The target was a DUF559 domain-containing protein from Acidaminococcus, with this sequence: MMNESNPYVKHQKLQQKAKELRKNMSRAEKRLWFAFLRHHSVKWRRFKVFDDYIVTFYCVKAQLVINVIDGQEADEETLAYIQARTEFLKQWGLEEVRFSEKDVLQYFDTICYEIDNKVQSRIQENPARRSQYHADYCIYSTIPWP

The starting design was an 88-residue minibinder: MRRRYTPEEREARRRIRRELKALLRKMVRSYFSNGGPNLVRFRIRARMRAFDFIVRRLEEYGLDDADEFMDEFERLLDRLLEERRRRR

Predicted structure:
Amino acid sequence: MMNESNPYVKHQKLQQKAKELRKNMSRAEKRLWFAFLRHHSVKWRRFKVFDDYIVTFYCVKAQLVINVIDGQEADEETLAYIQARTEFLKQWGLEEVRFSEKDVLQYFDTICYEIDNKVQSRIQENPARRSQYHADYCIYSTIPWP
Amino acid sequence: MRRRYTPEEREARRRIRRELKALLRKMVRSYFSNGGPNLVRFRIRARMRAFDFIVRRLEEYGLDDADEFMDEFERLLDRLLEERRRRR
Repeated sequence: MMNESNPYVKHQKLQQKAKELRKNMSRAEKRLWFAFLRHHSVKWRRFKVFDDYIVTFYCVKAQLVINVIDGQEADEETLAYIQARTEFLKQWGLEEVRFSEKDVLQYFDTICYEIDNKVQSRIQENPARRSQYHADYCIYSTIPWP
Repeated sequence: MRRRYTPEEREARRRIRRELKALLRKMVRSYFSNGGPNLVRFRIRARMRAFDFIVRRLEEYGLDDADEFMDEFERLLDRLLEERRRRR
């Protein structure tokens, strides 16, 4: 019998699930990735595994997580997972921003602006990152967003 | 990237490329006709429109080639922007 509680086996299952999620992205997730995050001034990872959790997008430089959520009413088990994930991210110094799939599809320009602003703010708060980011710093911060 | 395609799939991919190029030329023409404001914002919006188009067309044929088409789109966009910059 496979030892499902074995930490190594559990981690491998999560990595396999993350791989499947990358292959089966929702339309909102695909739009955010292909139209914005893939070309952003900072690097993003899709479906990064943290401990027992998977996040939709992660930026190392900003220590920032973006989670795209369905917006549908979730059952009790799913709500508990989301809450535990949020608490875990806070404990690890990762900021979490959540967007509904509807908002990504309907308010895309606004969401891109919010993400870029959050990244810039997080990098400015970390002086050690400021000099590394300087060459790329202005690509989106000079955008005259309405 | 070495995926073999049926003749129908190859024709569909050729059609999508032609339509994508036509769409992009129209967007670039309009952008410069309006004075060419805010290139970064234009690129984001062009990518969004290209992605929505590509995904819809690929789904019609059961294809999942979005990465490849978006890379082709980026190369085409850069070329068209450079052409217009030189010929203003």

The site lay on the target's helices, where basic Arg27, Lys30, Arg31 and Arg38 mingled with Phe34, Ala35, Phe36 and His39, alongside Phe108, Asp109 and Cys112. The binder met this surface with its second and third helices, and initially also reached residues near the target's C-terminus. All structures and binding effects described here were computed, and none was measured.

## Met70 to Asn

Changing Met70 to Asn in the binder's third helix was predicted to diminish binding. Methionine had rested against the target's Phe34, a natural partner for a flexible, nonpolar chain. Shorter, polar asparagine probably covered that ring poorly, but the mutant could not be placed reliably on the target, so its contacts were unknown.

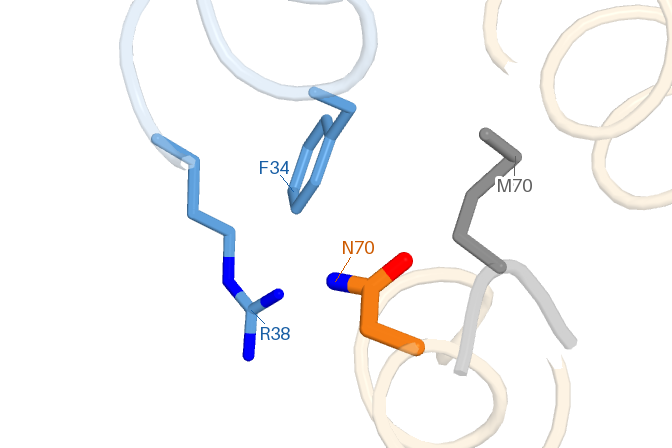
Met70 to Asn near the target's Phe34 and Arg38, with the old side chain in gray, the new one in orange and target residues in blue. Only one of the repeated predictions is pictured each time, with dashes for its possible hydrogen bonds; the text counts only contacts that most of the models share.

## Glu74 to Ile

With Glu74 changed to Ile, also in the third helix, computed binding stayed about level. Glutamate had both touched and hydrogen-bonded to the target's His39, while isoleucine kept only the touch. The binder shifted, rearranging several contacts, and its Asp71 took up a hydrogen bond to His39, perhaps compensating. Glu74 was retained.

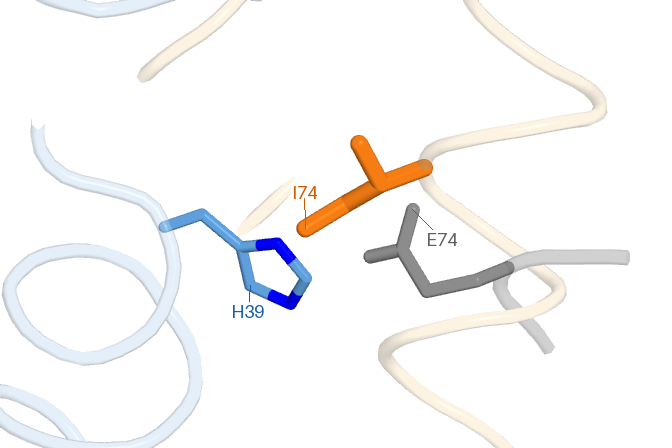
Glu74 to Ile beside the target's His39.

## Met48 to Ala

Trimming Met48 to Ala in the second helix was expected to enhance affinity. Methionine had lain against the target's Arg31 and Phe108, whereas alanine touched only Phe108. A methyl group, on a residue well suited to helices, may have supplied enough nonpolar contact without crowding the arginine. This mutant became the best design so far.

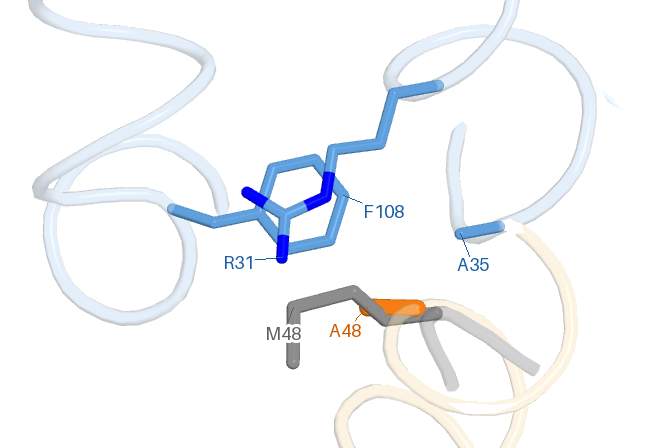
Met48 to Ala with the target's Arg31, Ala35 and Phe108.

## Ala66 to Leu

Predicted binding was much stronger when Ala66 became Leu. Alanine, in the third helix, had made no lasting contact, but leucine reached the target's Lys30 and Phe34. Covering the aromatic ring and the hydrocarbon part of the lysine plausibly outweighed the loss of a salt bridge between the binder's Asp52 and the target's Arg27. Leu66 was carried forward with Ala48.

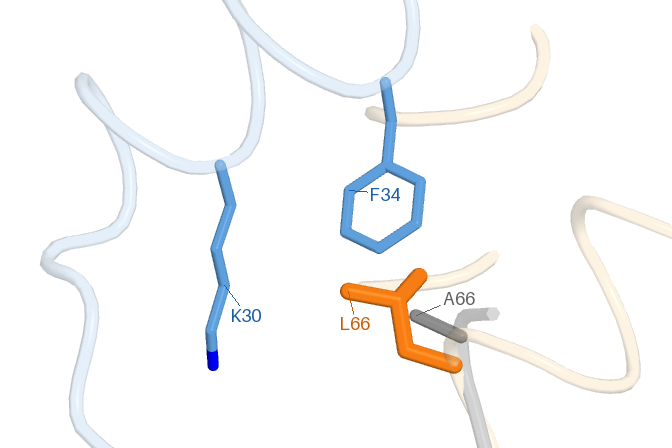
Ala66 to Leu beside the target's Lys30 and Phe34.

## Arg47 to Tyr

Replacing Arg47 with Tyr in the second helix sent computed binding sharply down. Tyrosine preserved arginine's contacts with the target's Ala35 and His39 and added Ile139. However, the binder moved, gaining contacts around the target's Phe108 while its own Phe51 left the target's Arg27. The rigid ring may have fitted less well than the pliable, charged arginine, though the contacts alone did not explain so large a decline.

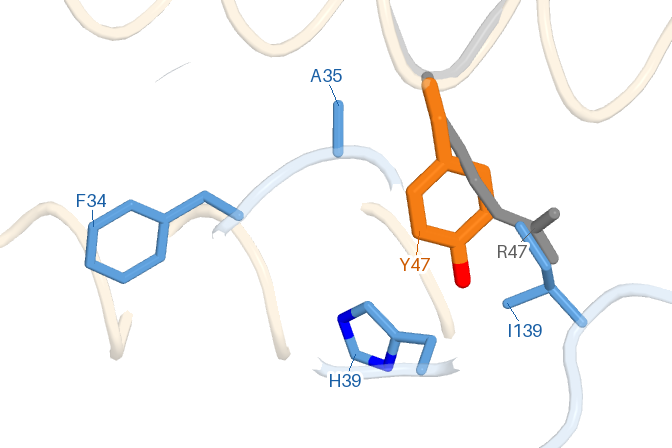
Arg47 to Tyr with the target's Phe34, Ala35, His39 and Ile139, the old binder laid onto the new pose.

## Val55 to Leu

The mutation of Val55 to Leu was predicted to be harmless but of no real benefit. From the second helix, either side chain leaned against the target's Arg27. The extra carbon found no new partner, and valine stayed.

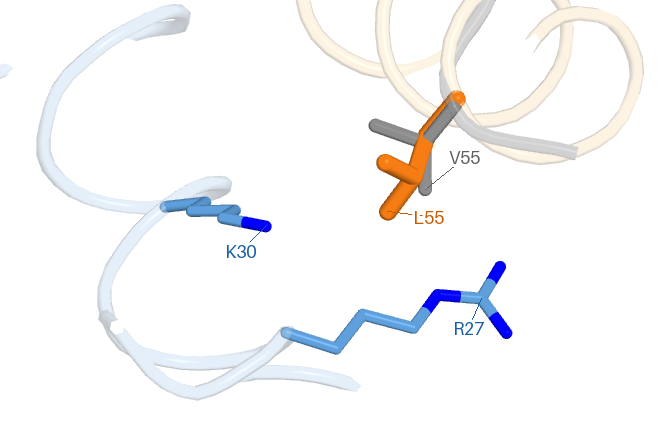
Val55 to Leu near the target's Arg27 and Lys30, the old binder laid onto the new pose.

## Ala48 to Glu

Changing Ala48 to Glu was expected to reduce affinity relative to the best design so far. Glutamate kept alanine's contact with the target's Phe108 and formed a salt bridge with Arg31, but it also brought negative charge close to the target's Asp109. Repulsion, added bulk and the cost of taking a carboxylate out of water could each have offset the new ion pair.

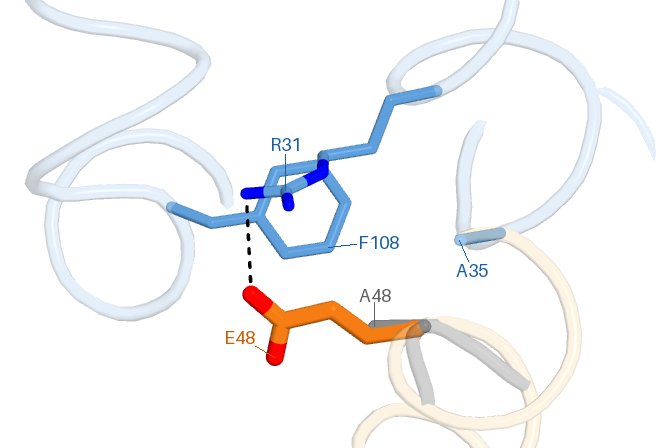
Ala48 to Glu with the target's Arg31, Ala35 and Phe108, the old binder laid onto the new pose.

## Arg45 to Gln and Leu80 to Ala

Together, Arg45 to Gln and Leu80 to Ala were predicted to boost binding. In the second helix, glutamine replaced arginine's salt bridge to the target's Asp109 with a hydrogen bond. Position 80, in the third helix, had no sustained target contact before or after. Elsewhere, the binder's Ile44 gained contact with the target's Phe108, and its Glu74 lost the hydrogen bond to His39. Neither mutation was tried alone, so the credit could not be divided, and both entered the best design so far.

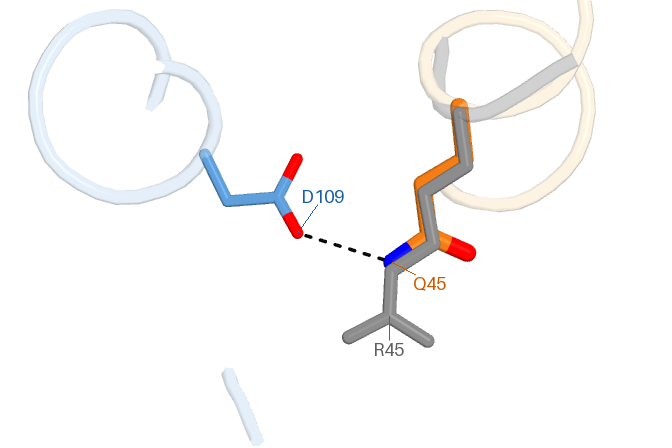
Arg45 to Gln beside the target's Asp109, the old binder laid onto the new pose.

## Ala48 to Tyr

Computed binding went down when Ala48 became Tyr. Where alanine had met only the target's Phe108, tyrosine also touched Arg31 and Asp109 and hydrogen-bonded to the latter. Meanwhile the binder's Arg41 lost its salt bridge to that same aspartate, suggesting that the large ring had disturbed an existing interaction in making its own.

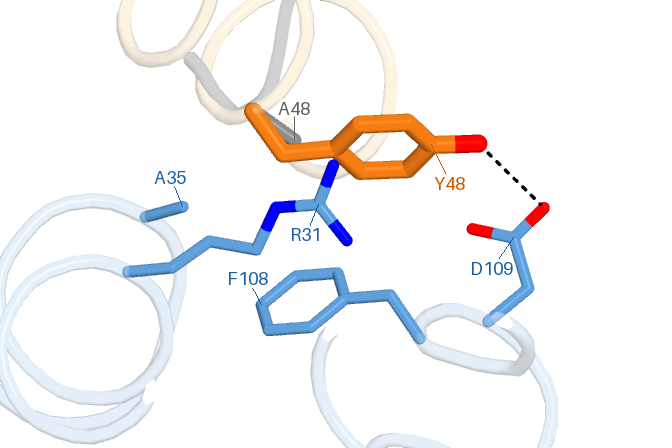
Ala48 to Tyr among the target's Arg31, Ala35, Phe108 and Asp109.

## Arg47 to Asn and Asp71 to Leu

Combining Arg47 to Asn with Asp71 to Leu was predicted to be very harmful. Asparagine still touched the target's Ala35 but fell short of His39. Leucine, in the third helix, lay against the target's Arg38 but could not reproduce aspartate's salt bridge. The binder's Asp67 and Glu74 paired with Arg38 instead, and Glu74 regained its hydrogen bond to His39, without rescuing the mutant. Either mutation, or both, could have been responsible.

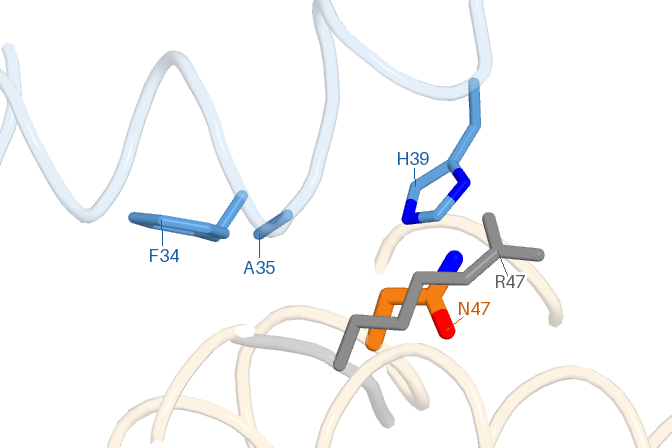
Arg47 to Asn near the target's Phe34, Ala35 and His39.

## Ala48 to Val

Predicted binding was weaker after the mutation of Ala48 to Val. Valine kept the contact with the target's Phe108 and reached Arg31, as methionine, glutamate and tyrosine had done. Each had fared worse than alanine despite their different chemistry, which pointed to limited room beside that arginine. Valine's branched shape, less comfortable in a helix, may have added to the cost.

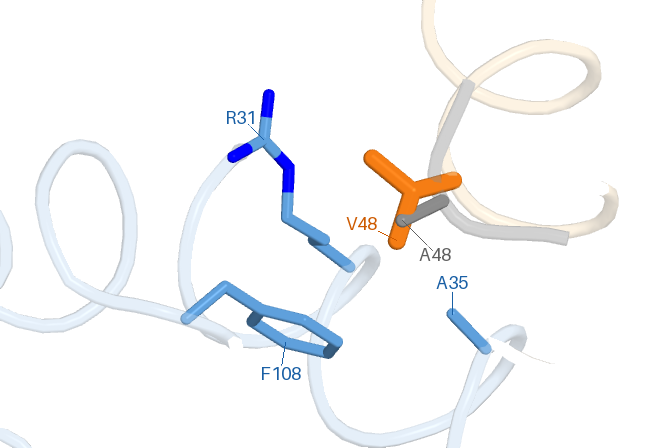
Ala48 to Val with the target's Arg31, Ala35 and Phe108.

## Asp52 to Asn

Turning Asp52 into Asn in the second helix was predicted to diminish binding. Aspartate had formed a salt bridge with the target's Arg31, while asparagine merely grazed Arg27 and Arg31. Because the two side chains were almost the same size, the result implied that negative charge mattered at this basic patch.

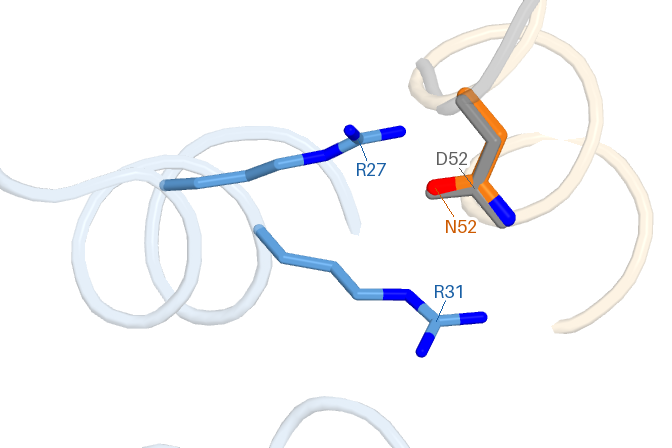
Asp52 to Asn facing the target's Arg27 and Arg31.

## Asn38 to Asp

Changing the binder's Asn38 to Asp left expected affinity essentially unchanged. Neither residue made a persistent target contact from this loop, so the added charge apparently had no partner to attract or repel. The mutation was not kept.

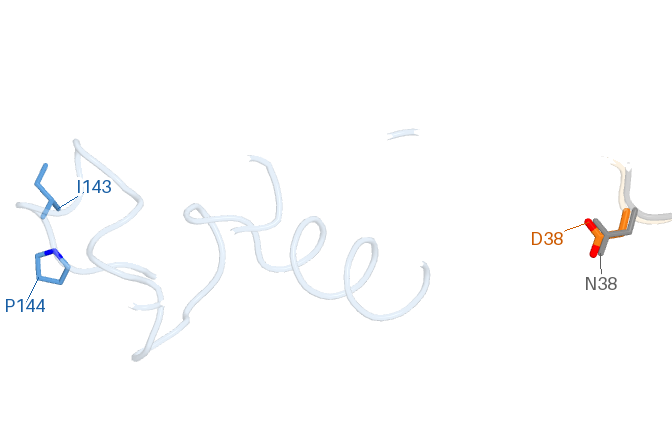
Asn38 to Asp, with the target's Ile143 and Pro144.

## Ile16 to Thr

Computed binding scarcely moved when Ile16 became Thr. This position lay in the binder's first helix, away from the interface, and neither the nonpolar side chain nor its smaller, polar replacement engaged the target. Isoleucine remained.

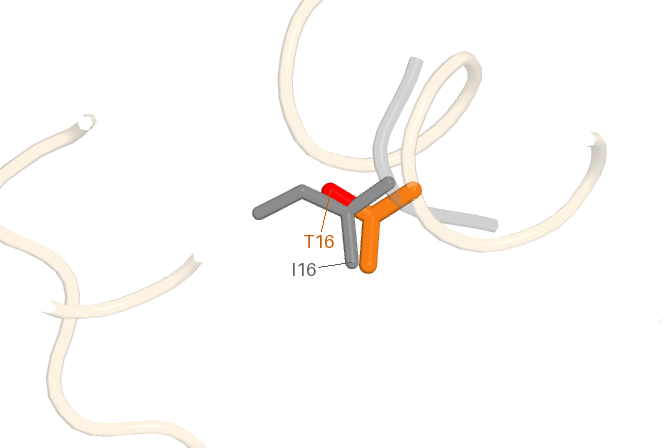
Ile16 to Thr, with no target residue close enough to be drawn.

## Phe51 to Tyr

The mutation of Phe51 to Tyr was expected to reduce affinity greatly. From the second helix, phenylalanine had nestled among the target's Arg27, Lys30, Arg31 and Phe34. Tyrosine exchanged Arg27 for Ala35 as the whole binder shifted. The binder's Arg41 lost its salt bridge to Asp109, its Ile44 left Phe108, and its Asp67 left Phe34. The added hydroxyl seemed not to fit, with consequences across the interface.

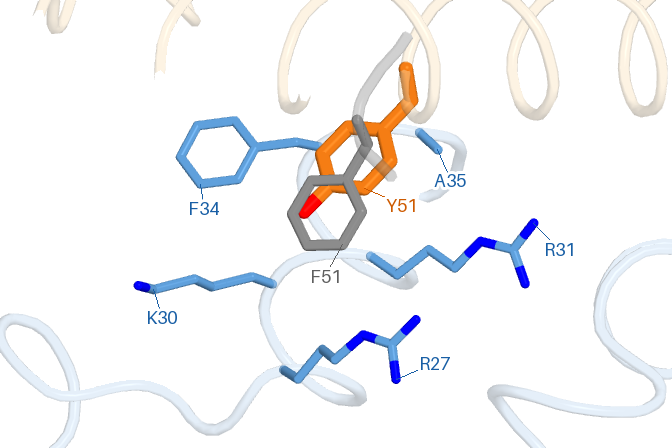
Phe51 to Tyr among the target's Arg27, Lys30, Arg31, Phe34 and Ala35.

## Met70 to Tyr

Predicted binding was far weaker with Met70 changed to Tyr. Tyrosine maintained methionine's contact with the target's Phe34, hydrogen-bonded to that residue's backbone and reached Arg38. The binder's Glu74 also recovered its hydrogen bond to His39, although Phe51 parted from the target's Arg27. These changes did not readily account for the drop. Taken with the asparagine mutant, the result suggested that this position suited a flexible, nonpolar chain.

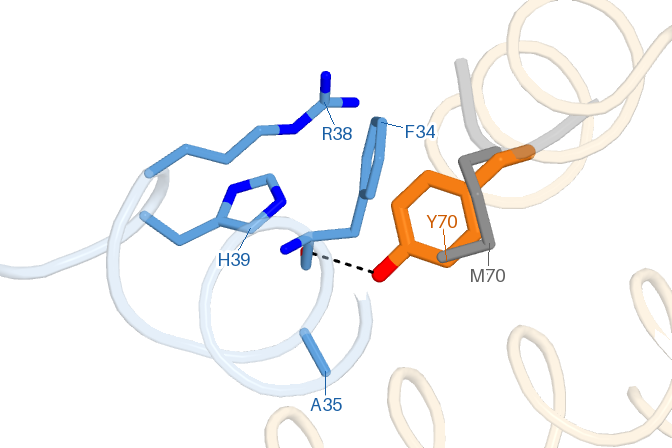
Met70 to Tyr with the target's Phe34, Ala35, Arg38 and His39.

## Arg47 to Pro

Changing Arg47 to Pro was predicted to diminish binding severely. Proline retained contact with the target's Ala35 but not His39, and the binder's Phe51 again lost touch with the target's Arg27. Lacking a backbone NH, proline may also have strained the second helix. Since tyrosine had fared badly even while touching His39, arginine's combination of reach, flexibility and charge probably mattered more than that contact alone.

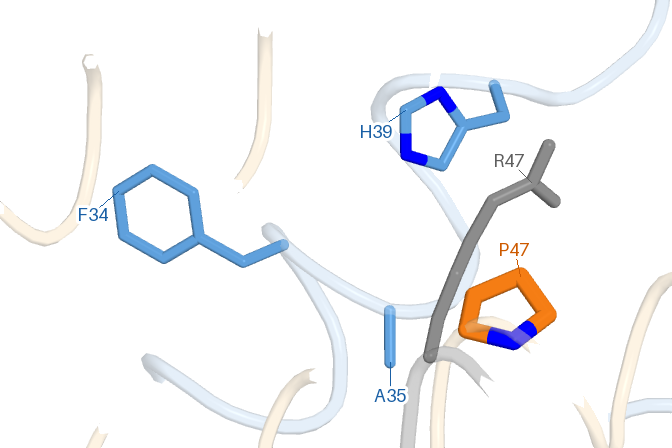
Arg47 to Pro near the target's Phe34, Ala35 and His39.

## What the target favored

The best design overall carried Arg45 to Gln, Met48 to Ala, Ala66 to Leu and Leu80 to Ala. Its interface was modelled with confidence, and its predicted binding was much stronger than that of the starting design.

Its sequence was: MRRRYTPEEREARRRIRRELKALLRKMVRSYFSNGGPNLVRFRIQARARAFDFIVRRLEEYGLDDLDEFMDEFERLLDRALEERRRRR

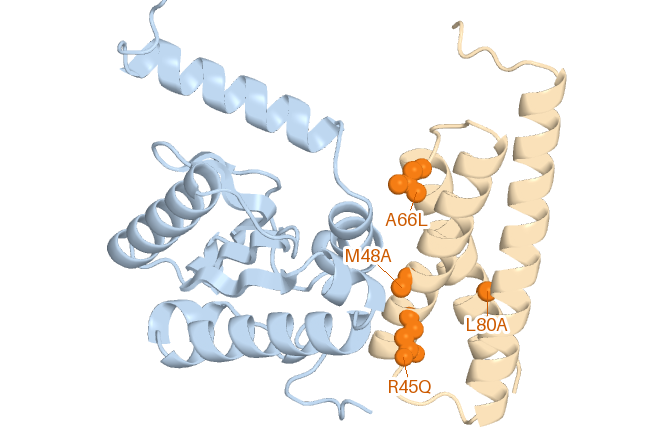
The whole final complex, with the target in pale blue, the binder in pale orange and the side chains that differ from the start as orange spheres.

The predictions favored nonpolar cover around the target's Phe34, supplied by the binder's Phe51, Leu66 and Met70. Leucine at 66 brought the largest computed gain, while 51 was best left as phenylalanine and 70 as methionine. Beside the target's Phe108, binder position 48 called for something as small as alanine. The binder's Ile44, never varied, covered the target's Phe36, Phe108 and Cys112.

Around these contacts, the predictions favored a negative charge at binder position 52 to meet the target's Arg31, and arginine at 47 to lie along Ala35 and His39. The binder's Asp71 paired with the target's Arg38, and its Arg41 and Gln45 engaged Asp109, though their separate contributions were not established. Binder positions 16, 38, 55 and 74 tolerated the substitutions tried.

The changes to avoid, by these predictions, were added bulk at 48, loss of charge at 52, polar groups at 51 or 70, and replacement of Arg47. Extra contacts, even salt bridges and hydrogen bonds, often accompanied weaker computed binding, and appeared to count for less than a side chain that fitted the space available.